Reshaping a nanobody against a helix-turn-helix regulator

The target was a helix-turn-helix transcriptional regulator from Fastidiosibacteraceae, possibly just one domain of the protein. Its binding site was a patch of helices and adjoining loops. The binder was a 122-residue nanobody, numbered sequentially along its chain rather than by an antibody scheme. All structures and outcomes here were predicted by computer, and none was measured in the laboratory.

Target sequence: MSISKNKLSAAQAISEITGHLYFGDMVKSLRMCDNISQAEMARSIGISRQYLCNIESGERKADVELALKFAEYLKHPKEFFISRLLEDQLYTAGLDYTITLKAS

Starting nanobody: QVQLVESGGGVVQAGGSLRLSCAASGSISGFIYLAWYRQAPGNVRRLVAAIYSPGGYINYEDSVRGRFTISRDNAENTVSLQMNSLKPEDTAIYYCNVWQFDRGTGKSYHSWGQGTQVTVSS

Here is the predicted structure of the unmutated complex.
Amino acid sequence: MSISKNKLSAAQAISEITGHLYFGDMVKSLRMCDNISQAEMARSIGISRQYLCNIESGERKADVELALKFAEYLKHPKEFFISRLLEDQLYTAGLDYTITLKAS
Amino acid sequence: QVQLVESGGGVVQAGGSLRLSCAASGSISGFIYLAWYRQAPGNVRRLVAAIYSPGGYINYEDSVRGRFTISRDNAENTVSLQMNSLKPEDTAIYYCNVWQFDRGTGKSYHSWGQGTQVTVSS
Repeated sequence: MSISKNKLSAAQAISEITGHLYFGDMVKSLRMCDNISQAEMARSIGISRQYLCNIESGERKADVELALKFAEYLKHPKEFFISRLLEDQLYTAGLDYTITLKAS
Repeated sequence: QVQLVESGGGVVQAGGSLRLSCAASGSISGFIYLAWYRQAPGNVRRLVAAIYSPGGYINYEDSVRGRFTISRDNAENTVSLQMNSLKPEDTAIYYCNVWQFDRGTGKSYHSWGQGTQVTVSS
């Protein structure tokens, strides 16, 4: 990053580093918002604490079945969780799409 | 982080209506969700209604479904909760909550209002 590389535009250079809200970060944020420990959530969902930790850090990918358990436990719409999971998978593959799901 | 100010609370008879408003100090575009929570005396704060992004999914707590409507106005940076057919059990402090993602820092933030009291008398 060039702090002062041109007269306009540290702001322009920084905007090109726009991040993506990864699925694991989303799960971690929602869990922490409710003051739930990794150990408690992992136990309730039936996975190890280390597995949940790896999901939240992005070292491991959740599948749809696990994401549904997260949505149920954290009490958020399944469509919200699944759309975010799918967007994250596409983003990791280099595709920047928005996904909208509707219940039938 | 934006600052949020709720208004529109008050005392109303059962069966009545109130409209809560939440004014944001800055843009609420780019939100992950926009929500209303409430906390009744002696209870934990619980979600009442939310609008999620992308897709505009709307979620309501079962006990308010069909009576409450959450909405937003981007031009005025406001989130509103229309509350109809109010019942004594709707008595609570109502809080506005906005969850946003900052692409520049790669972090998300929750912003909370101070709360507005709603009291429904029978």

Each variant carried one or two swaps in the binder and was compared with the parent sequence, the best design up to that point.

The first swap was Y52S, in CDR2. The binder's Tyr52 had hydrogen-bonded to target His76 and rested against Pro77 and Phe80. Predicted binding was greatly reduced, and the variant could not be placed reliably on the target. Serine keeps a hydroxyl, but probably lacked the reach and surface of the ring.

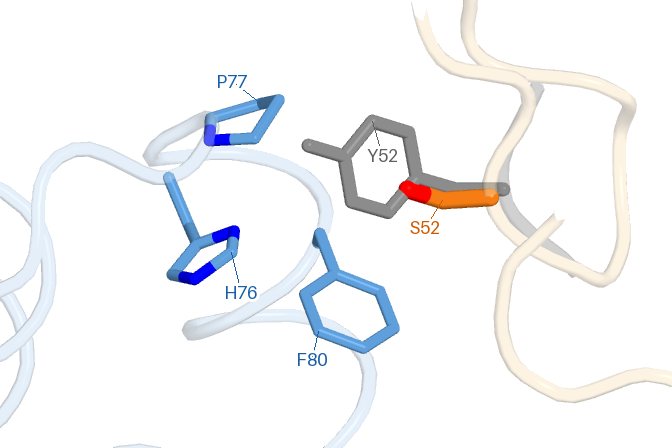
Y52S is laid onto the parent's pose, with the old side chain gray, the new one orange, and target His76, Pro77 and Phe80 blue. Each close-up shows one of several predicted models, with close polar atoms joined by dashes; some don't hold up in repeat predictions, and the text doesn't count them.

G104N altered a CDR3 glycine that had no consistent contact with the target. Predicted binding improved, and this variant became the parent sequence. The asparagine only grazed target Ile17 and Thr18, so an effect on loop shape may have mattered as much as contact.

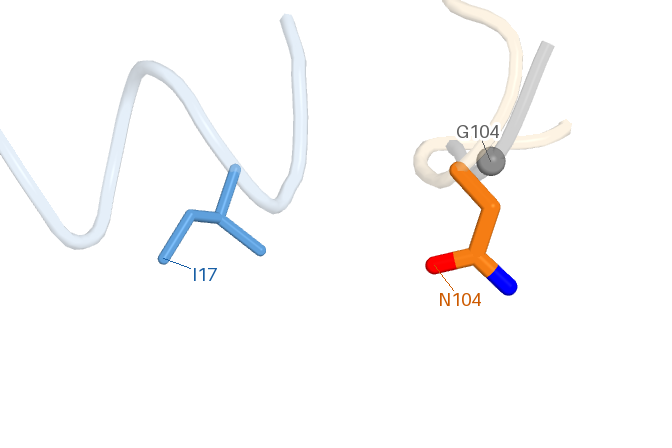
G104N is shown with target Ile17.

F101G and H110A came together in CDR3. The binder's Phe101 had lain across the target's Gly19–Leu21 loop, while His110 had hydrogen-bonded to target Ser29 and touched Cys33. Predicted binding fell sharply, with no dependable binding geometry. Losing two rings probably stripped away much of the contact surface, though their separate costs were unclear.

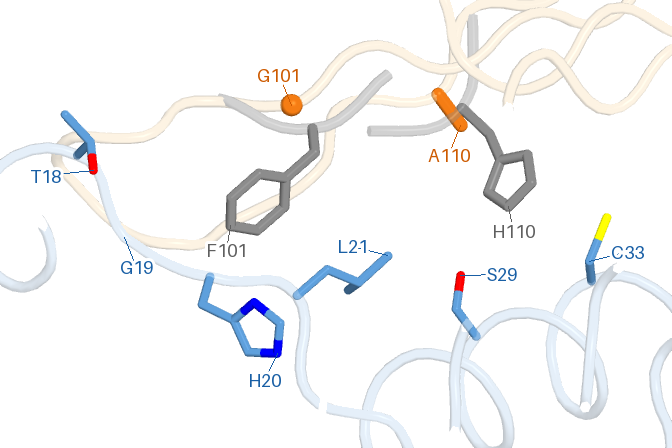
F101G and H110A are laid onto the parent's pose beside target Thr18–Leu21, Ser29 and Cys33.

The next variant combined G30D in CDR1 with Y57L in CDR2. Gly30 had made no lasting contact, whereas Tyr57 had touched target Pro77, Glu79 and Phe80 and hydrogen-bonded to the backbone of target Leu101. Predicted binding was improved, and both swaps were carried forward. Asp30 made no lasting contact either, Leu57 kept only Pro77, and binder Tyr33 gained target His76. These contacts did not explain the gain or assign it to either swap.

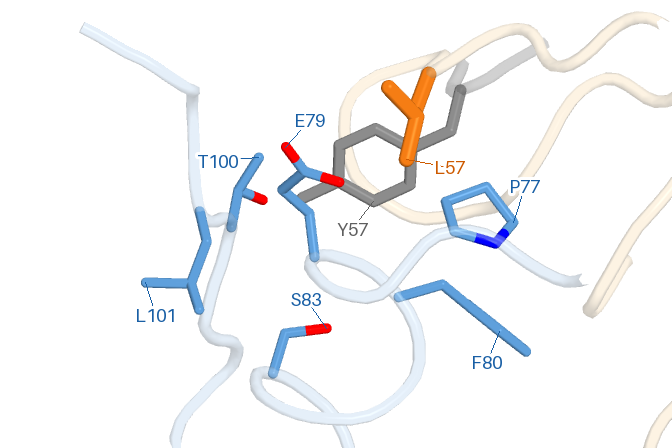
Y57L is shown with target Pro77, Glu79, Phe80 and Leu101.

W99D was paired with R103L, both in CDR3. Trp99 had nestled against target Leu21, Met26, Ser29 and Leu30, hydrogen-bonding to the serine, while Arg103 had brushed Thr18 and Gly19. The pair greatly reduced predicted binding and left the complex without a trustworthy arrangement. A small charged aspartate on a mostly hydrophobic patch was the likelier cause, although it was not tested alone.

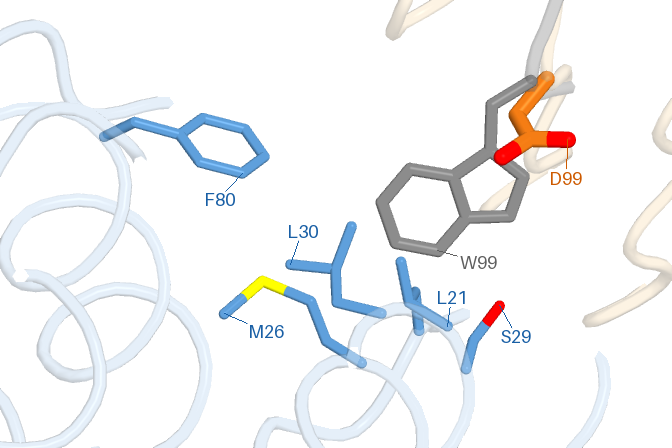
W99D is laid onto the parent's pose among target Leu21, Met26, Ser29, Leu30 and Phe80.

S53M and R103M introduced two methionines. Ser53, in CDR2, had formed a backbone hydrogen bond to target Arg84, and Arg103 had only skimmed Thr18 and Gly19. Predicted binding improved, making this the new parent sequence. Met53 lightly touched target Phe80 and Arg84, and Met103 grazed Ile17 and Thr18. In the binder's framework, Arg45 gained a hydrogen bond to the backbone of target Cys33 and Leu47 met His76, while Tyr33 lost His76 and Trp99 its packing against Ser29. The nanobody may have settled into a better overall fit, for which neither swap alone could be credited.

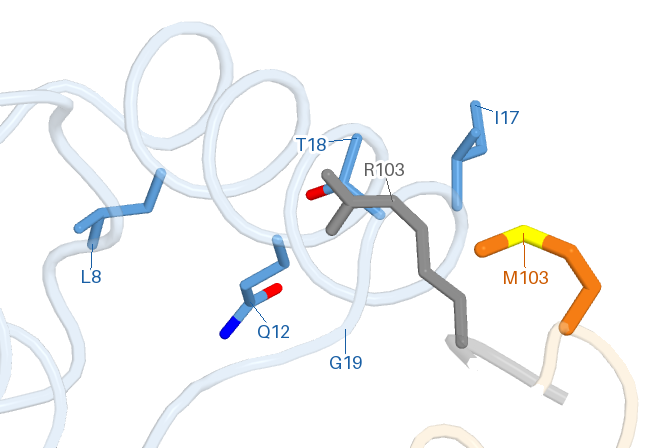
R103M is shown with target Ile17, Thr18 and Gly19.

W99I and M103Q followed. In this parent, Trp99 covered target Leu21, Met26, Leu30 and Phe80, and Met103 just reached Ile17 and Thr18. Predicted binding was reduced. Ile99 touched Ser29, Leu30 and Cys33 instead, Gln103 hydrogen-bonded to Thr18, and both recently gained framework contacts disappeared. The new hydrogen bond apparently could not offset the loss of tryptophan's broad ring.

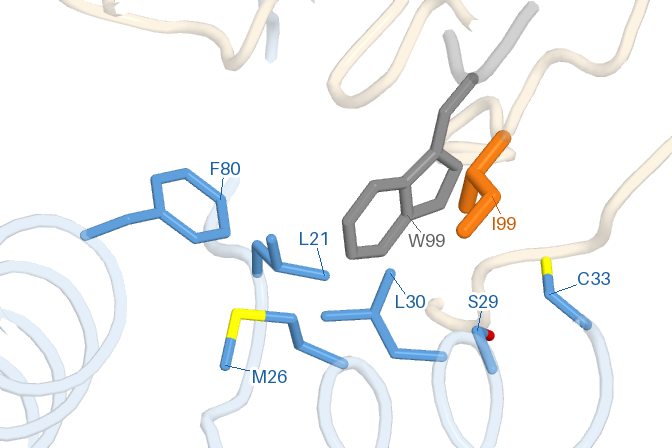
W99I is shown with target Leu21, Met26, Ser29, Leu30, Cys33 and Phe80.

P54W and F101T replaced a CDR2 proline resting on target Thr98 and the phenylalanine that now spanned Thr18 through Leu21. The reduction in predicted binding was large. Trp54 reached target Arg84 and Thr100, but Thr101 kept only a faint contact with Gly19. Uncovering that loop was plausibly costly, though the proline swap may have contributed.

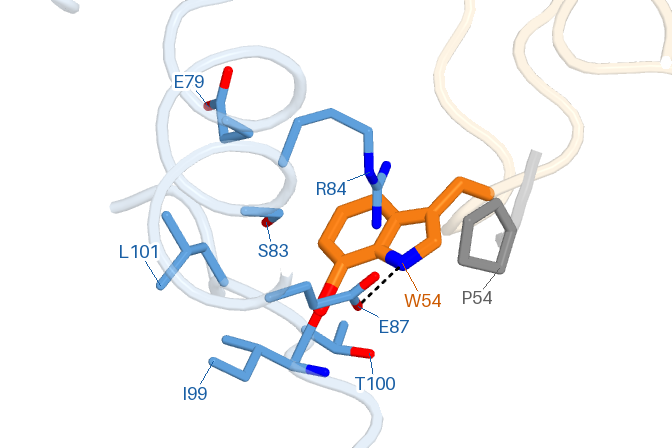
P54W is shown with target Arg84, Ile99, Thr100 and Leu101.

L57W enlarged the binder residue that sat against target Pro77. This reduced predicted binding. The tryptophan touched Glu79 instead, suggesting that it was too bulky to take leucine's place against the proline.

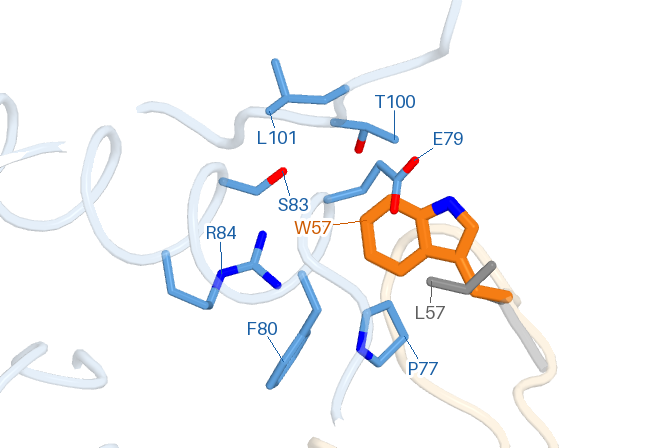
L57W is shown with target Pro77, Glu79 and Phe80.

P54I changed only the proline next to target Thr98. Predicted binding declined. Isoleucine contacted Arg84 and left Thr98, much as tryptophan had. Proline restricts the backbone, so it may have held CDR2 in a suitable shape.

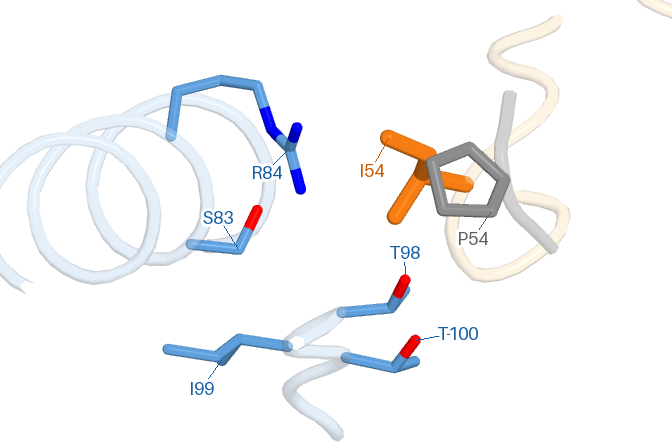
P54I is shown with target Arg84, Thr98 and Thr100.

I32N was combined with F101V. Ile32, in CDR1, had bridged target Leu21 and Phe80, and Phe101 had covered Thr18 through Leu21. Predicted binding dropped steeply, and the nanobody's position became uncertain. A polar amide between hydrophobic side chains and a valine too short to span the loop could each have been responsible.

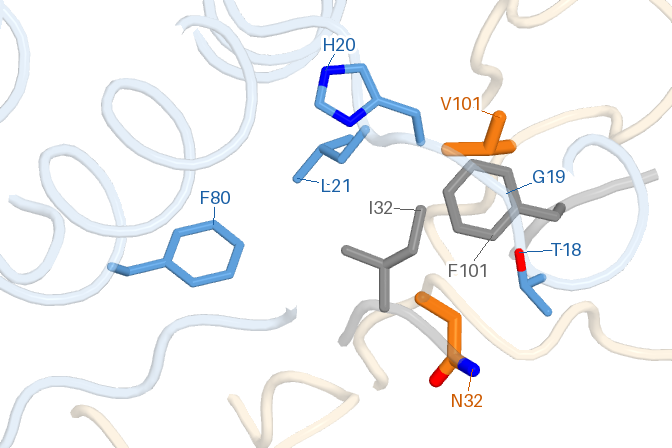
I32N and F101V are shown with target Thr18–Leu21 and Phe80.

In the variant with N59W and M103V, the outgoing CDR2 asparagine had hydrogen-bonded to the backbone of target Lys75 and touched Pro77, while the methionine had grazed Ile17 and Thr18. Predicted binding was much reduced. Trp59 kept Pro77 but lost the hydrogen bond, and Val103 formed a backbone-to-backbone hydrogen bond with target Gly19. Binder Phe101 lost Thr18, and binder Arg46 came close to target Lys75. The missing Lys75 bond and repulsion between those positive charges may both have hurt.

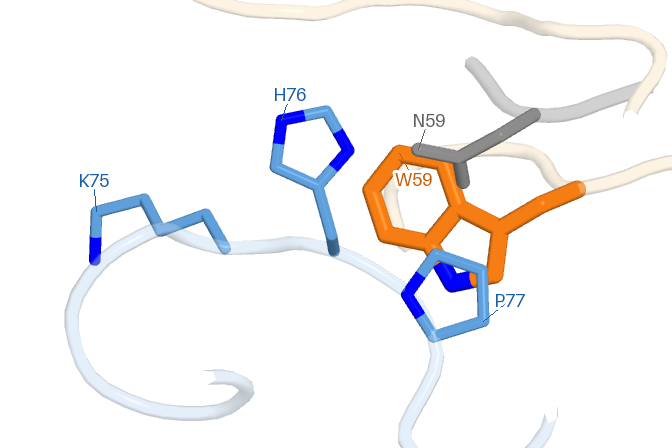
N59W is shown with target Lys75, His76 and Pro77.

N97S and F101Q altered two CDR3 residues, one faintly touching target Cys33 and the other lying along Thr18 through Leu21. They lowered predicted binding greatly. Ser97 had no stable contact, Gln101 merely brushed Gly19 through Leu21, and binder Trp99 lost target Phe80. Flexible, polar glutamine was probably a poor substitute for a flat ring.

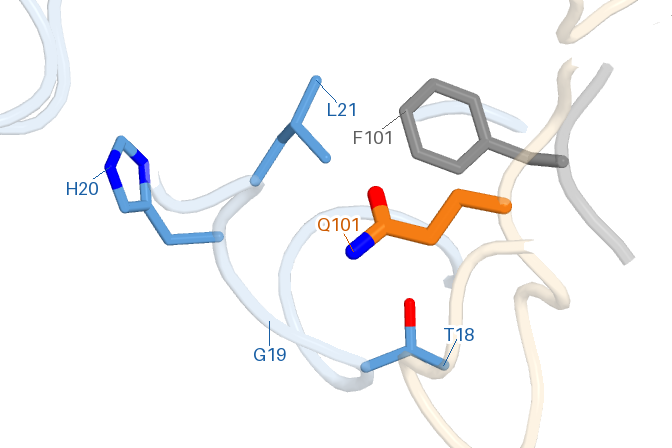
F101Q is shown with target Thr18, Gly19, His20 and Leu21.

W99F put a smaller aromatic in place of the tryptophan covering target Leu21, Met26, Leu30 and Phe80. Predicted binding was reduced. Phe99 touched just Ser29 and Leu30, and the binder's Tyr37 and Leu47 lost target Cys33 and His76, respectively. This single swap suggested that the patch needed tryptophan's full breadth.

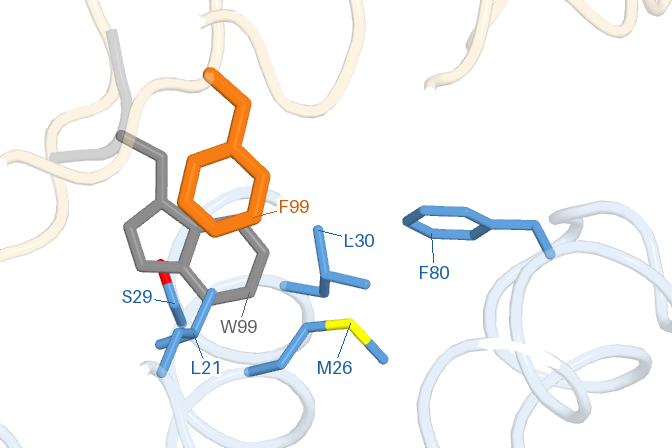
W99F is shown with target Leu21, Met26, Ser29, Leu30 and Phe80.

Y52F removed only the hydroxyl from the tyrosine that hydrogen-bonded to target His76 and lay against His76, Pro77 and Phe80. Predicted binding was greatly reduced, and no reliable placement emerged. Taken with Y52S, this implied that the position needed both the hydroxyl and the ring that held it within reach of His76.

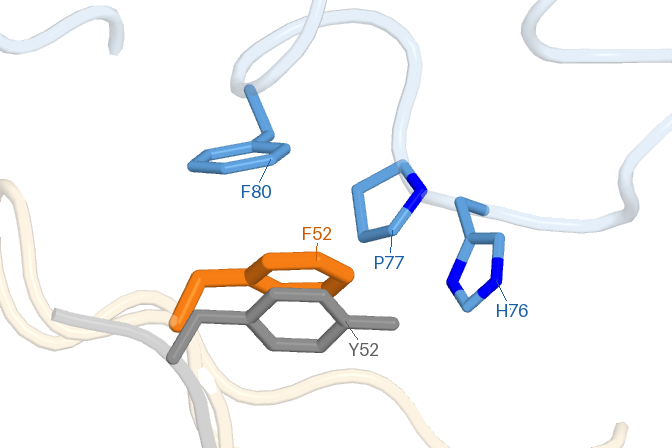
Y52F is shown with target His76, Pro77 and Phe80.

L57P and N59L changed two CDR2 residues that both touched target Pro77, with Asn59 also hydrogen-bonding to the Lys75 backbone. Predicted binding fell a long way. Both replacements still met Pro77, and Pro57 added Glu79, but the hydrogen bond vanished and binder Pro54 lost target Thr98. The lost bond echoed N59W, although the new proline may also have distorted CDR2.

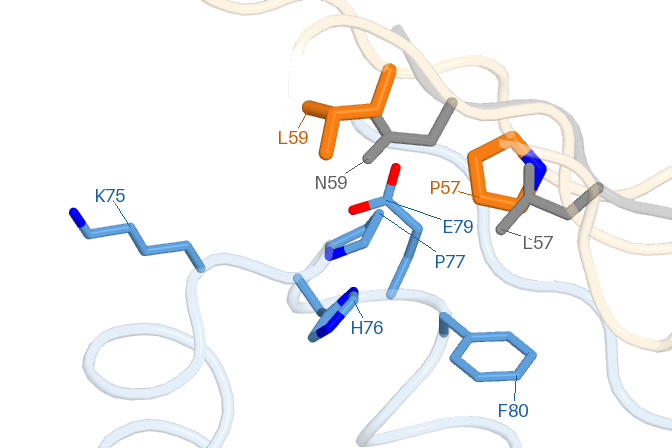
L57P and N59L are shown with target Lys75, Pro77 and Glu79.

I32L exchanged the isoleucine between target Leu21 and Phe80 for its isomer. Predicted binding was sharply reduced. Leu32 kept Leu21 but lost Phe80, and the binder's Arg45 and Leu47 lost their contacts with target Cys33 and His76. Since size and hydrophobicity were nearly the same, the position of the side-chain branch probably mattered.

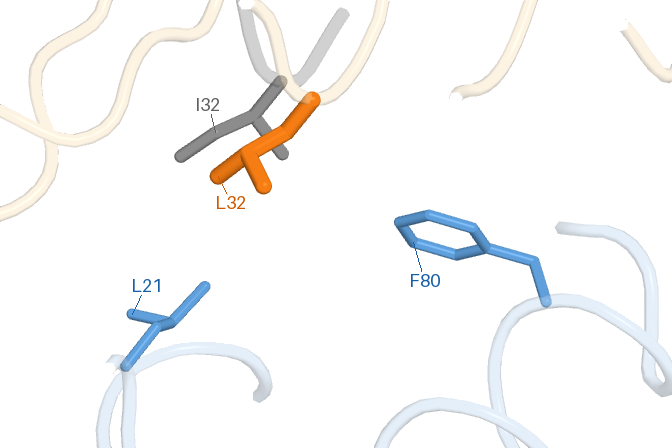
I32L is shown with target Leu21 and Phe80.

The best design overall was the parent sequence established by S53M and R103M, which also carried G104N, G30D and Y57L. Its predicted binding was greatly improved over the starting nanobody, and its interface was modelled with confidence.

Final nanobody: QVQLVESGGGVVQAGGSLRLSCAASGSISDFIYLAWYRQAPGNVRRLVAAIYMPGGLINYEDSVRGRFTISRDNAENTVSLQMNSLKPEDTAIYYCNVWQFDMNTGKSYHSWGQGTQVTVSS

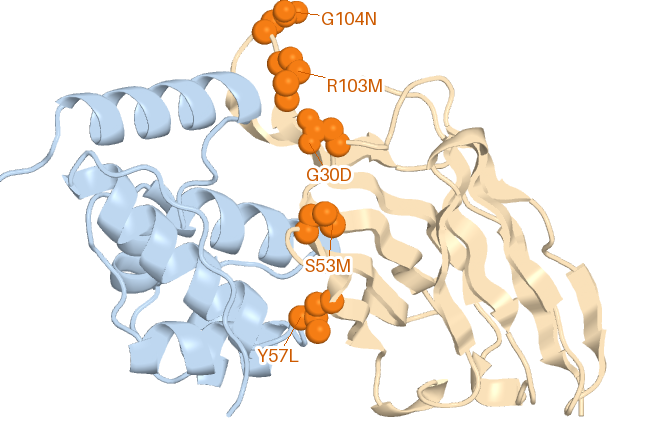
The final complex shows the target in pale blue, the binder in pale orange, and side chains differing from the start as orange spheres.

For this target, the predictions favored a closely fitted hydrophobic center. On the binder, that meant tryptophan at 99 over target Leu21, Met26, Leu30 and Phe80, and isoleucine at 32 between Leu21 and Phe80. Tyrosine at 52 supplied both packing and a hydrogen bond to target His76. Phenylalanine at 101 along the Thr18–Leu21 loop and asparagine at 59 beside the Lys75 backbone also appeared important, though both were changed only in paired swaps. Proline was preferred at 54, and leucine over tryptophan at 57.

The favorable swaps lay around this center, at binder positions 30, 53, 57, 103 and 104. The predictions argued against smaller or polar replacements at 99 and 101, against giving up the hydrogen bonds at 52 and 59, and against assuming that a conservative swap at 32, 52 or 99 would be harmless.